The target was the small subunit of NADH-dependent nitrite reductase from Bacillales. The site combined its N-terminal tail with the first strand and several neighbouring strands and loops, and the binder was an antibody Fv.

Target sequence: MSVTREMVKVMRLEELKPQIGKEVRVGDESVALFRLSNGEVRAVSNRCPHKNGPLAEGIVSGEFVFCPLHDWKISLTTGEVQKPDDGCIQTYETAVIDGYVYIGGLKEHEKHHPDR

Starting design: VH: QVQLVESGGGVVRPGRSLRLSCAASGFTLSDYANNWVRQAPGKGLEWVAYIDLLGTKKYYRDSVKGRFTISRDDSKNTLYLQMNSLRTEDTAVYYCARRTVPSLLNEDKEPGMDVWGLGTTVTVSS VL: DIVMTQSPLSLSVTPGEPASISCRSSQSLKNIFGLIKLDWYLQKPGHSPQLLIYLASKRASGVPDRFSGSGSGTEYTLKISRVEAEDVGVYYCMQSLEVPLTFGQGTKLEIK

Modelled complex:
């Protein structure tokens, strides 16, 4: 059964500084947004699997973010926690339209679900 | 000032085709998810199709899949519904409606079908 | 498909009195963000539909405050605190959580 892929307009692209994460709250969900050095936008759950550390406050390197609590390394593309740690976070589709950032539904190729 | 105007309805025999148009004024169609909703005589509302903001994802009710195609021409700010292989059960008033995308910004915060056209009538009969 | 079931299908109300319309969904209408994807529409005689309530409980622009929506899970209610003559028409709930988008059967409101 196909869920509607409703997009939510969340901010101007210029407000999303490269390599500095930004939290947005959409309904009940806390989402961390990142602008990577290559200009691409990523959206993930703001809650690290390890004790819900705020990922928007984490250091970004390449496509990874490091949780500020214990430096768990998490792919912003796949949502997978990198070894030696384990877990995954929810990732969201993104789009940039006319200088605005939108977030949408779950990425289809991502099989991990946010479970906190 | 914000307006949607449908056109292209008519009376046709089963198996024929029609193309409905929905011209938008006062706003940009690509800022919204755009819908077709129909209503058979004396019946309730029935969603037919929608197209997303990017114009790339298109969704249809099962009874029209393969026969109907939704599309959008951004240069003309116009939504279309190409209806092929029409059947008598497709007889209805067809409305276009924009559906507001939720926004955290202080510009448009009303998700829902907030603007509807007046409808165009399609009658399919022998 | 998500089935939307309205009750009553028809009601007749004395002007100035309250009215209440129920809508039941075959499953929860909460999306991945926790937004409740339920709308209410009014179709006045001879007119196209108009949005009354979105996200289960929020009034659309220009809708009088005598209209209110509530509910969660699978049960939703539209209330009119004091029915006026211009409220005559058919009321529809609609879910936008999943394709196909689906409407309830409609509730015809008439004035006694």
């Amino acid at each position: 059964m196909s869920v509607t892929r409703e997009m939510v307009k969340v901010m101007r692209l210029e407000e999303l500084k490269p390599q500095i994460g930004k939290e947005v709250r959409v309904g009940d969900e806390s989402v961390a947004l990142f602008r990577l050095s290559n200009g691409e936008v990523r959206a993930v759950s703001n809650r690290c699997p390890h004790k819900n550390g705020p990922l928007a406050e984490g250091i970004v390197s390449g496509e990874f973010v490091f949780c500020p609590l214990h430096d768990w390394k998490i792919s912003l593309t796949t949502g997978e926690v990198q070894k030696p740690d384990d877990g995954c976070i929810q990732t969201y589709e993104t789009a940039v339209i006319d200088g605005y950032v939108y977030i949408g539904g779950l990425k289809e190729h991502e099989k991990h679900h946010p479970d906190r | 000032q914000v307006q949607l105007v449908e056109s292209g309805g008519g009376v046709v025999r089963p198996g024929r085709s029609l193309r409905l148009s929905c011209a938008a004024s006062g706003f940009t169609l690509s800022d919204y998810a755009n819908n077709w909703v129909r209503q058979a005589p004396g019946k309730g509302l029935e969603w037919v199709a929608y197209i997303d903001l990017l114009g790339t994802k298109k969704y249809y009710r099962d009874s029209v899949k393969g026969r109907f195609t939704i599309s959008r021409d951004d240069s003309k700010n116009t939504l279309y519904l190409q209806m092929n292989s029409l059947r008598t059960e497709d007889t209805a008033v067809y409305y276009c409606a924009r559906r507001t995308v939720p926004s955290l910004l202080n510009e448009d915060k009303e998700p829902g079908m907030d603007v509807w056209g007046l409808g165009t009538t399609v009658t399919v009969s022998s | 498909d998500i089935v939307m079931t309205q009750s009553p299908l028809s009601l007749s109300v004395t002007p100035g009195e309250p009215a209440s319309i129920s809508c039941r969904s075959s499953q929860s209408l909460k999306n991945i963000f926790g937004l409740i994807k339920l709308d209410w529409y009014l179709q006045k005689p001879g007119h196209s539909p108009q949005l009354l309530i979105y996200l289960a409980s929020k009034r659309a622009s220009g809708v009088p405050d005598r209209f209110s929506g509530s509910g969660s899970g699978t049960e939703y209610t539209l209330k009119i605190s004091r029915v006026e003559a211009e409220d005559v028409g058919v009321y529809y709930c609609m879910q936008s959580l999943e394709v196909p988008l689906t409407f309830g059967q409609g509730t015809k409101l008439e004035i006694k």

Every structure here was predicted, and every statement about binding was inferred from those predictions, with nothing measured. Binder residues carry the prefix H: or L: for the heavy or light chain, numbered sequentially along each, and target residues have no prefix.

In the starting model, CDR-H3 lay along the target's first strand, hydrogen bonding to the backbone of Lys9. CDR-H2 rested against Ile97 and Tyr102, CDR-L1 reached a patch around Val26 and Tyr92, and CDR-L3 met the tail. This design served as the first lead, and each mutation was made on the current lead and judged against it.

Changing H:Arg99 to Glu, in CDR-H3, was predicted to improve binding greatly, and this design became the current lead. The arginine had formed a salt bridge with Glu6, whereas the glutamate paired with the adjacent Arg5. The surroundings shifted too: Arg5 no longer sat close to the positive H:Lys57 and gained packing from H:Tyr50, while H:Leu53 met Met7 and H:Tyr59 met Val3. Glu6 lost its contacts with H:Pro102 and L:Lys37. Giving Arg5 a compatible environment was apparently worth more than keeping the salt bridges to Glu6.

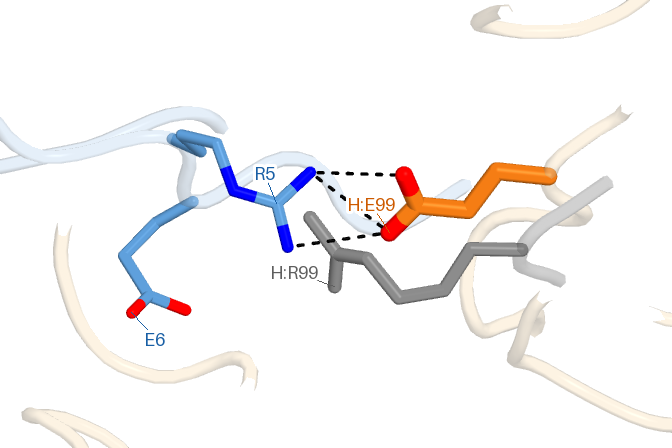
H:Arg99 to Glu is shown with Arg5 and Glu6, with the old side chain in gray, the new one in orange and target residues in blue. Only one of the repeated predictions is pictured each time, with dashes for its possible hydrogen bonds; the text follows the consensus of the predictions, so the two can differ.

With H:Pro102 to Ile, further along CDR-H3, the design came out ahead in the prediction, and the mutation was carried forward. Both residues lay against Val8 and made a backbone hydrogen bond with Lys9. The only new contact was elsewhere, between L:Leu35 and Gly27, so the contacts explain little. Isoleucine is branched, hydrophobic and comfortable in an extended backbone, which may have suited a position running alongside a target strand.

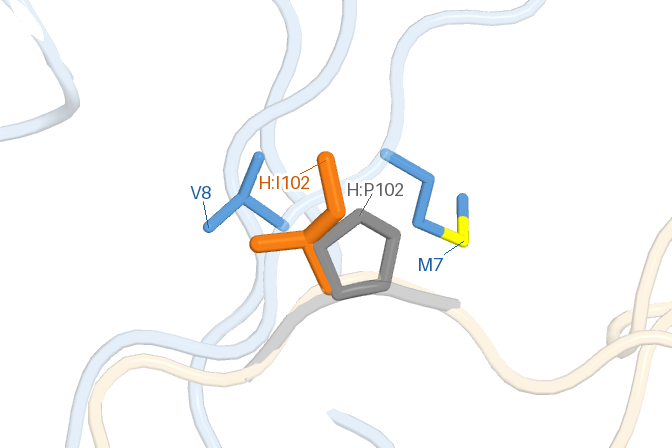
H:Pro102 to Ile is shown beside target residues Met7 and Val8.

The design carrying L:Leu35 to Phe, in CDR-L1, was more likely to bind, by the model, and took over as the current lead. Leucine had touched only Gly27, while the ring reached Val26 as well. H:Leu104 also gained contact with Val26. Glycine leaves the backbone exposed to a flat partner, and the larger ring plausibly helped both antibody chains close around this nonpolar patch.

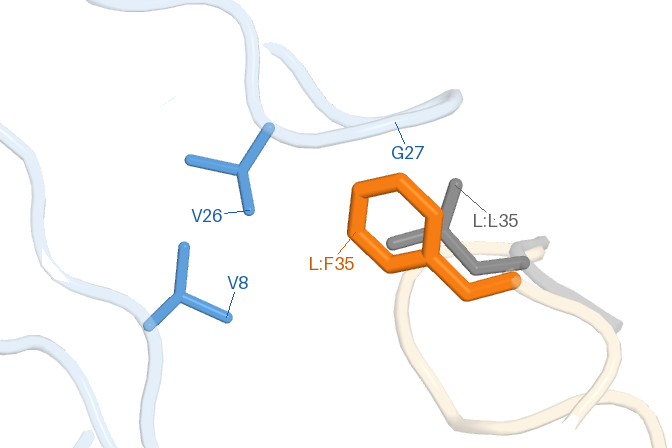
L:Leu35 to Phe is shown with target residues Val8, Val26 and Gly27.

In CDR-L3, L:Leu101 to Pro left predicted binding about the same and was not kept. Leucine had rested against Arg5, which proline only grazed. The hydrogen bond from the L:Ser96 backbone to Arg5 disappeared, as did the salt bridge between H:Lys57 and Glu93. Those interactions seemed dispensable in this setting, a reminder that a visible contact need not be an important one.

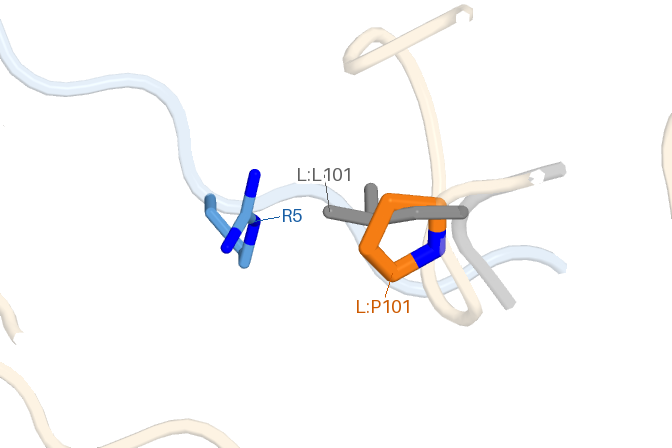
L:Leu101 to Pro is shown next to the target's Arg5.

Replacing H:Ser103 with Asp, in CDR-H3, was expected neither to help nor to hurt, so the current lead stood. Aspartate preserved serine's packing against Lys9 and added a salt bridge to it, but H:Leu105 lost its contact with that lysine. The gain and loss may have cancelled. Surface salt bridges also often yield little, because both charges give up favorable interactions with water to form them.

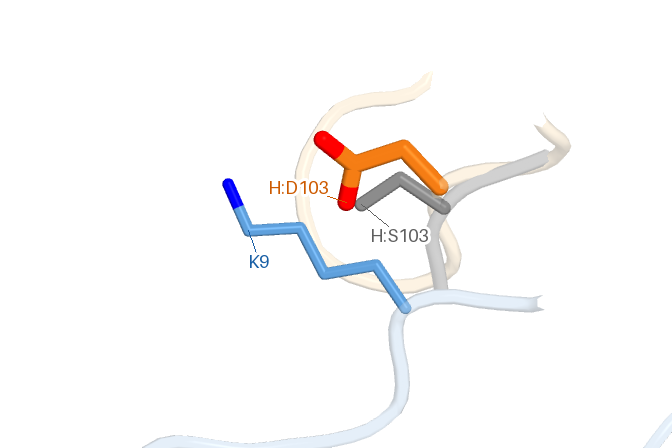
H:Ser103 to Asp is shown next to the target's Lys9.

The CDR-L1 mutation L:Phe33 to Leu was predicted to impair binding and was set aside. Phenylalanine had nestled among Val8, Val26, Glu29, Tyr92 and Ile103. Leucine retained the backbone hydrogen bond with Asp28 and part of the packing, but no longer reached Val8 or Ile103. Nearby, L:Lys30 gained a salt bridge with Asp28, and L:Lys37 replaced L:Asn31 in packing against Glu6. These changes apparently could not make up for a less completely filled hydrophobic pocket.

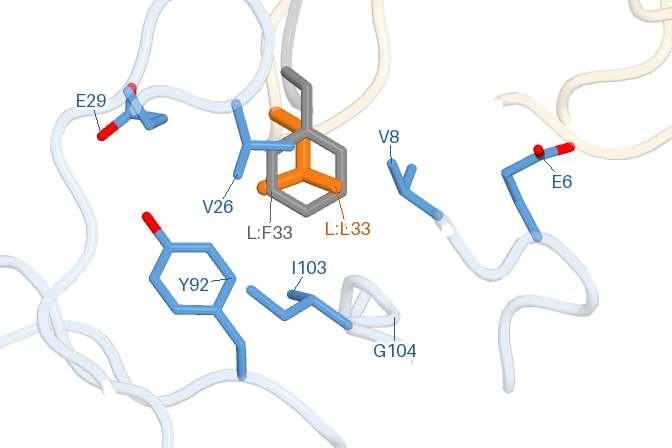
L:Phe33 to Leu is shown among target residues including Val8, Val26, Glu29, Tyr92 and Ile103.

The design with H:Ile102 to Gly fell far behind in the prediction, and isoleucine stayed. The backbone hydrogen bond with Lys9 survived, but the packing against Val8 vanished with the side chain, and H:Ser103 lost contact with Lys9. Glycine probably both uncovered Val8 and loosened CDR-H3. Since proline and isoleucine each touch Val8 and restrict the backbone, this reading fits their shared advantage over glycine.

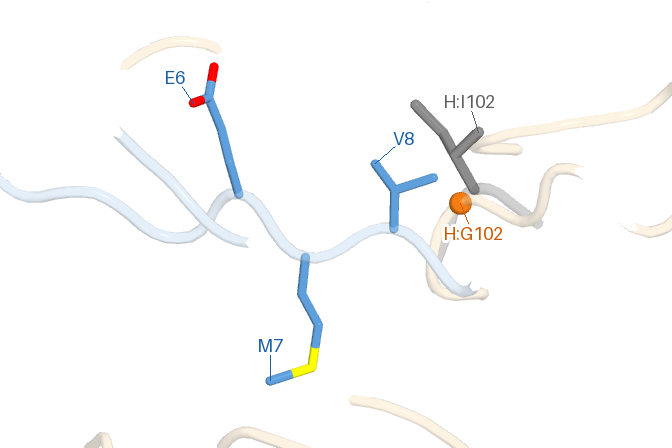
H:Ile102 to Gly is shown with target residues Glu6, Met7 and Val8.

Mutating L:Phe33 to Tyr gave a design roughly level with the current lead in the prediction, and it was not adopted. Tyrosine reproduced the contacts of phenylalanine, including those with Val8 and Ile103, and added a hydrogen bond to the backbone of Gly104. H:Val101 also came to rest on Tyr102. Taken with the leucine result, this suggested that the aromatic ring did the useful work, while the hydroxyl was accommodated without clear benefit.

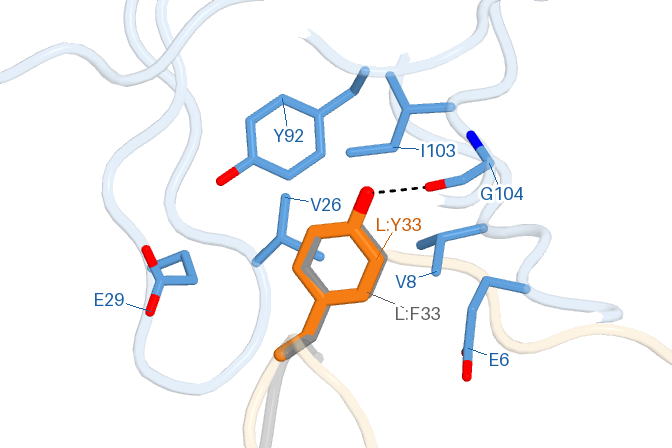
L:Phe33 to Tyr is shown among target residues including Val8, Val26, Tyr92, Ile103 and Gly104.

Back in CDR-H3, H:Leu104 to Trp was expected to hurt binding badly and was dropped. Leucine had fitted against Val8, Val10 and Val26. Tryptophan kept Val26 and the backbone bond with Lys9, but traded Val8 and Val10 for packing against Arg25 and a hydrogen bond to its backbone. The indole was probably too bulky to settle among the valines, and its new contacts were a poor substitute.

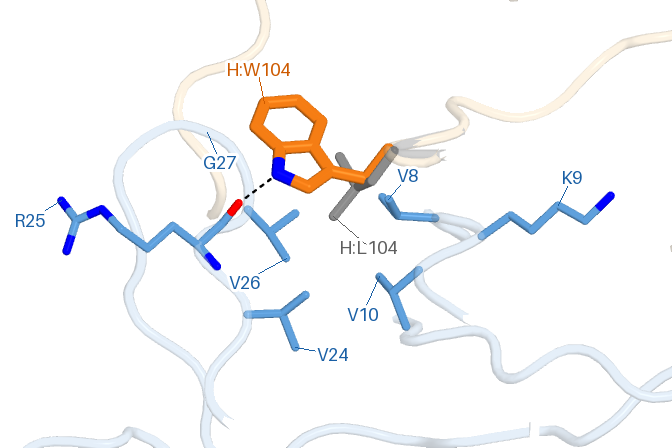
H:Leu104 to Trp is shown with target residues including Val8, Lys9, Val10, Arg25 and Val26.

H:Ser103 to Tyr made the design much less likely to bind, by the model, and the current lead was retained. Where serine had leaned on Lys9, tyrosine lay against Glu6 and formed backbone hydrogen bonds with Met7 and Lys9. Its neighbours found new contacts too: H:Val101 with the Met7 backbone, H:Ile102 with Tyr102, and H:Leu104 through packing on Lys9. Meanwhile H:Leu53 lost Ile97 and Tyr102, and H:Asp31 was no longer near the like-charged Asp98. Several of these changes looked favorable, but the large ring may have forced a rearrangement that cost more, including hydrophobic packing by CDR-H2.

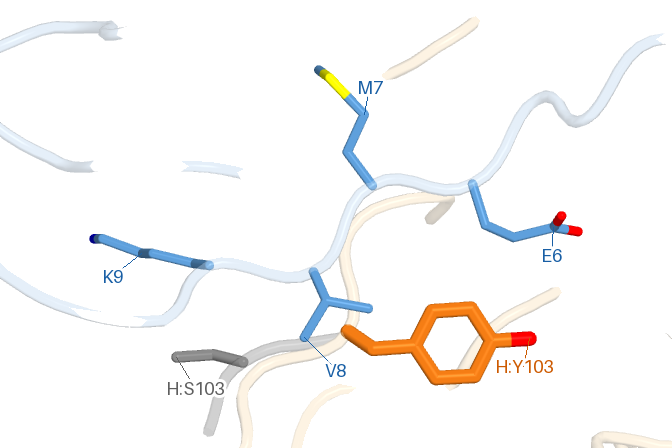
H:Ser103 to Tyr is shown along target residues Glu6, Met7, Val8 and Lys9.

A large loss of binding was predicted for H:Leu104 to Glu, which was not carried forward. Glutamate lay against Lys9 and formed a salt bridge with it, giving up leucine's contacts with Val8, Val10 and Val26 and the backbone bond with Lys9. L:Asn31 also lost its packing against Glu6. A carboxylate is costly to bury among valines, so it likely turned toward the lysine instead. Like tryptophan, it left Val8 and Val10 without the cover that leucine had provided.

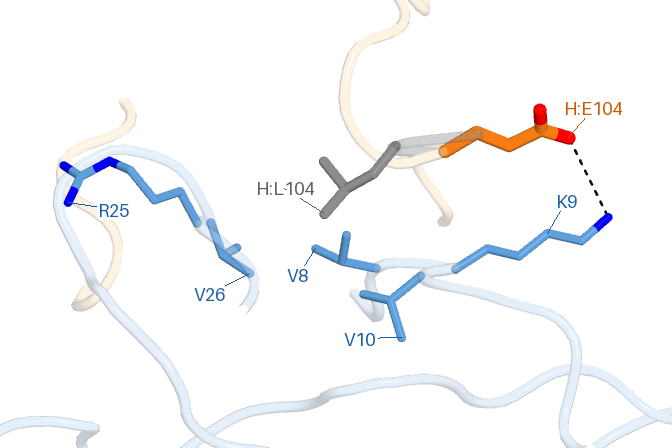
H:Leu104 to Glu is shown with target residues Val8, Lys9, Val10, Arg25 and Val26.

In CDR-H2, H:Tyr50 to Glu made little difference to predicted binding, and tyrosine was kept. Packing against Arg5 gave way to a salt bridge with it. L:Glu98 gained contact with Val3, while H:Lys57 lost its bridge to Glu93 and H:Leu105 lost Val10. Because H:Glu99 already paired with Arg5, another negative charge may have had little to add.

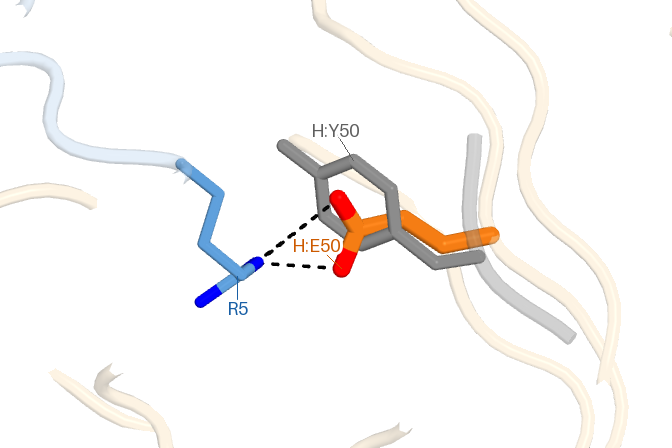
H:Tyr50 to Glu is shown beside the target's Arg5.

The design with H:Tyr59 to Ala, also in CDR-H2, came out about even in the prediction and did not replace the current lead. Tyrosine had only brushed Val3 and Arg5, and alanine made no lasting contact with the target. L:Glu98 also lost its packing against Ser2. That a whole ring could go with so little effect suggested a peripheral position.

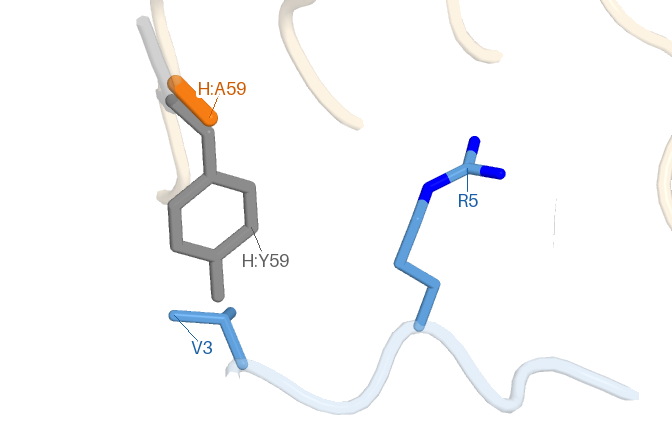
H:Tyr59 to Ala is shown with target residues Val3 and Arg5.

Changing L:Leu101 to Trp put the design behind in the prediction, so leucine remained in CDR-L3. Unlike leucine, which lay against Arg5, tryptophan found no consistent target partner, and the L:Ser96 backbone lost its hydrogen bond to Arg5. Proline had given up much the same interactions without penalty, so these losses alone do not explain the result. The bulk of tryptophan may have disturbed the nearby junction of the heavy and light chains.

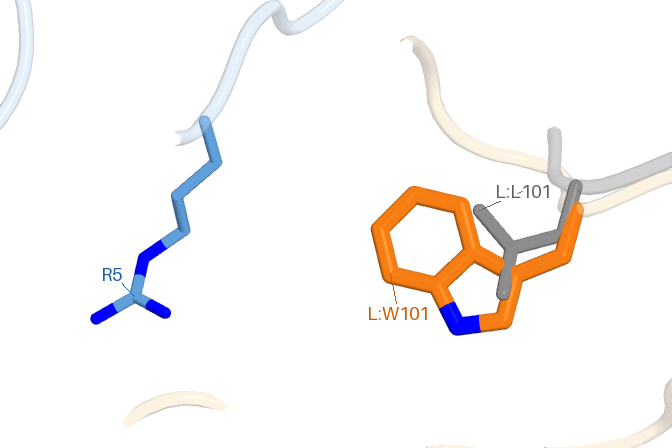
L:Leu101 to Trp is shown with the target's Arg5.

H:Ser103 to Trp was predicted to impair binding severely, leaving the current lead unchanged. Tryptophan touched Lys9 as serine had, and no other contact changed, so the contacts offer no explanation. The pattern at this CDR-H3 position was more informative: serine and aspartate were tolerated, whereas tyrosine and tryptophan both fared far worse, which pointed to a limit on size.

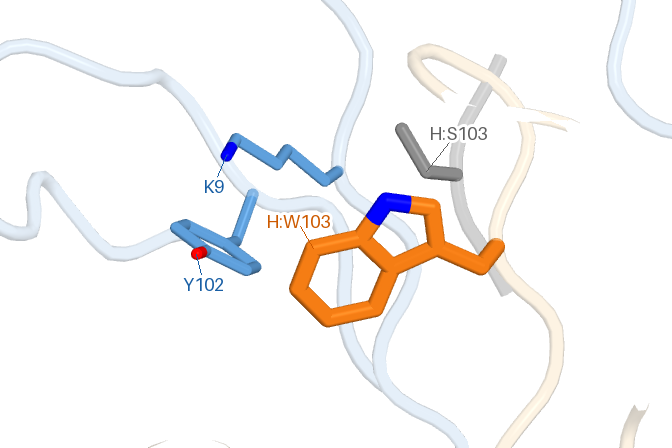
H:Ser103 to Trp is shown with target residues Lys9 and Tyr102.

The best design of the series combined H:Arg99 to Glu, H:Pro102 to Ile and L:Leu35 to Phe. It came out far ahead of the starting design in the prediction, and its interface was modelled with confidence.

Final design: VH: QVQLVESGGGVVRPGRSLRLSCAASGFTLSDYANNWVRQAPGKGLEWVAYIDLLGTKKYYRDSVKGRFTISRDDSKNTLYLQMNSLRTEDTAVYYCARETVISLLNEDKEPGMDVWGLGTTVTVSS VL: DIVMTQSPLSLSVTPGEPASISCRSSQSLKNIFGFIKLDWYLQKPGHSPQLLIYLASKRASGVPDRFSGSGSGTEYTLKISRVEAEDVGVYYCMQSLEVPLTFGQGTKLEIK

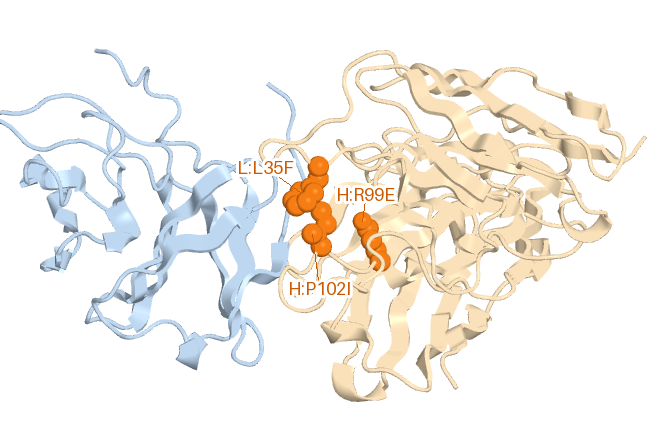
The whole final complex is shown with the target in pale blue, the binder in pale orange and the side chains that differ from the start as orange spheres.

Against this target, the predictions favored a binder that paired its CDR-H3 backbone with Lys9 and covered the hydrophobic surface around Val8, Val10 and Val26 with well-fitted side chains. That meant a branched nonpolar residue such as isoleucine at H:102, a small residue at H:103 and leucine at H:104. From CDR-L1, they favored phenylalanine or tyrosine at L:33 to reach Val8 and Ile103, and phenylalanine at L:35 over Val26 and Gly27. The charge change that paid off was an acidic residue at H:99 facing Arg5, whereas extra salt bridges from H:50 or H:103 brought no predicted gain.

The model was tolerant of alanine at H:59 and proline at L:101. It argued against arginine at H:99, glycine at H:102, large aromatics at H:103, tryptophan or a negative charge at H:104, shrinking the ring at L:33 to leucine, and tryptophan at L:101. Throughout, the predictions favored keeping the hydrophobic fit intact over trading it for new polar contacts.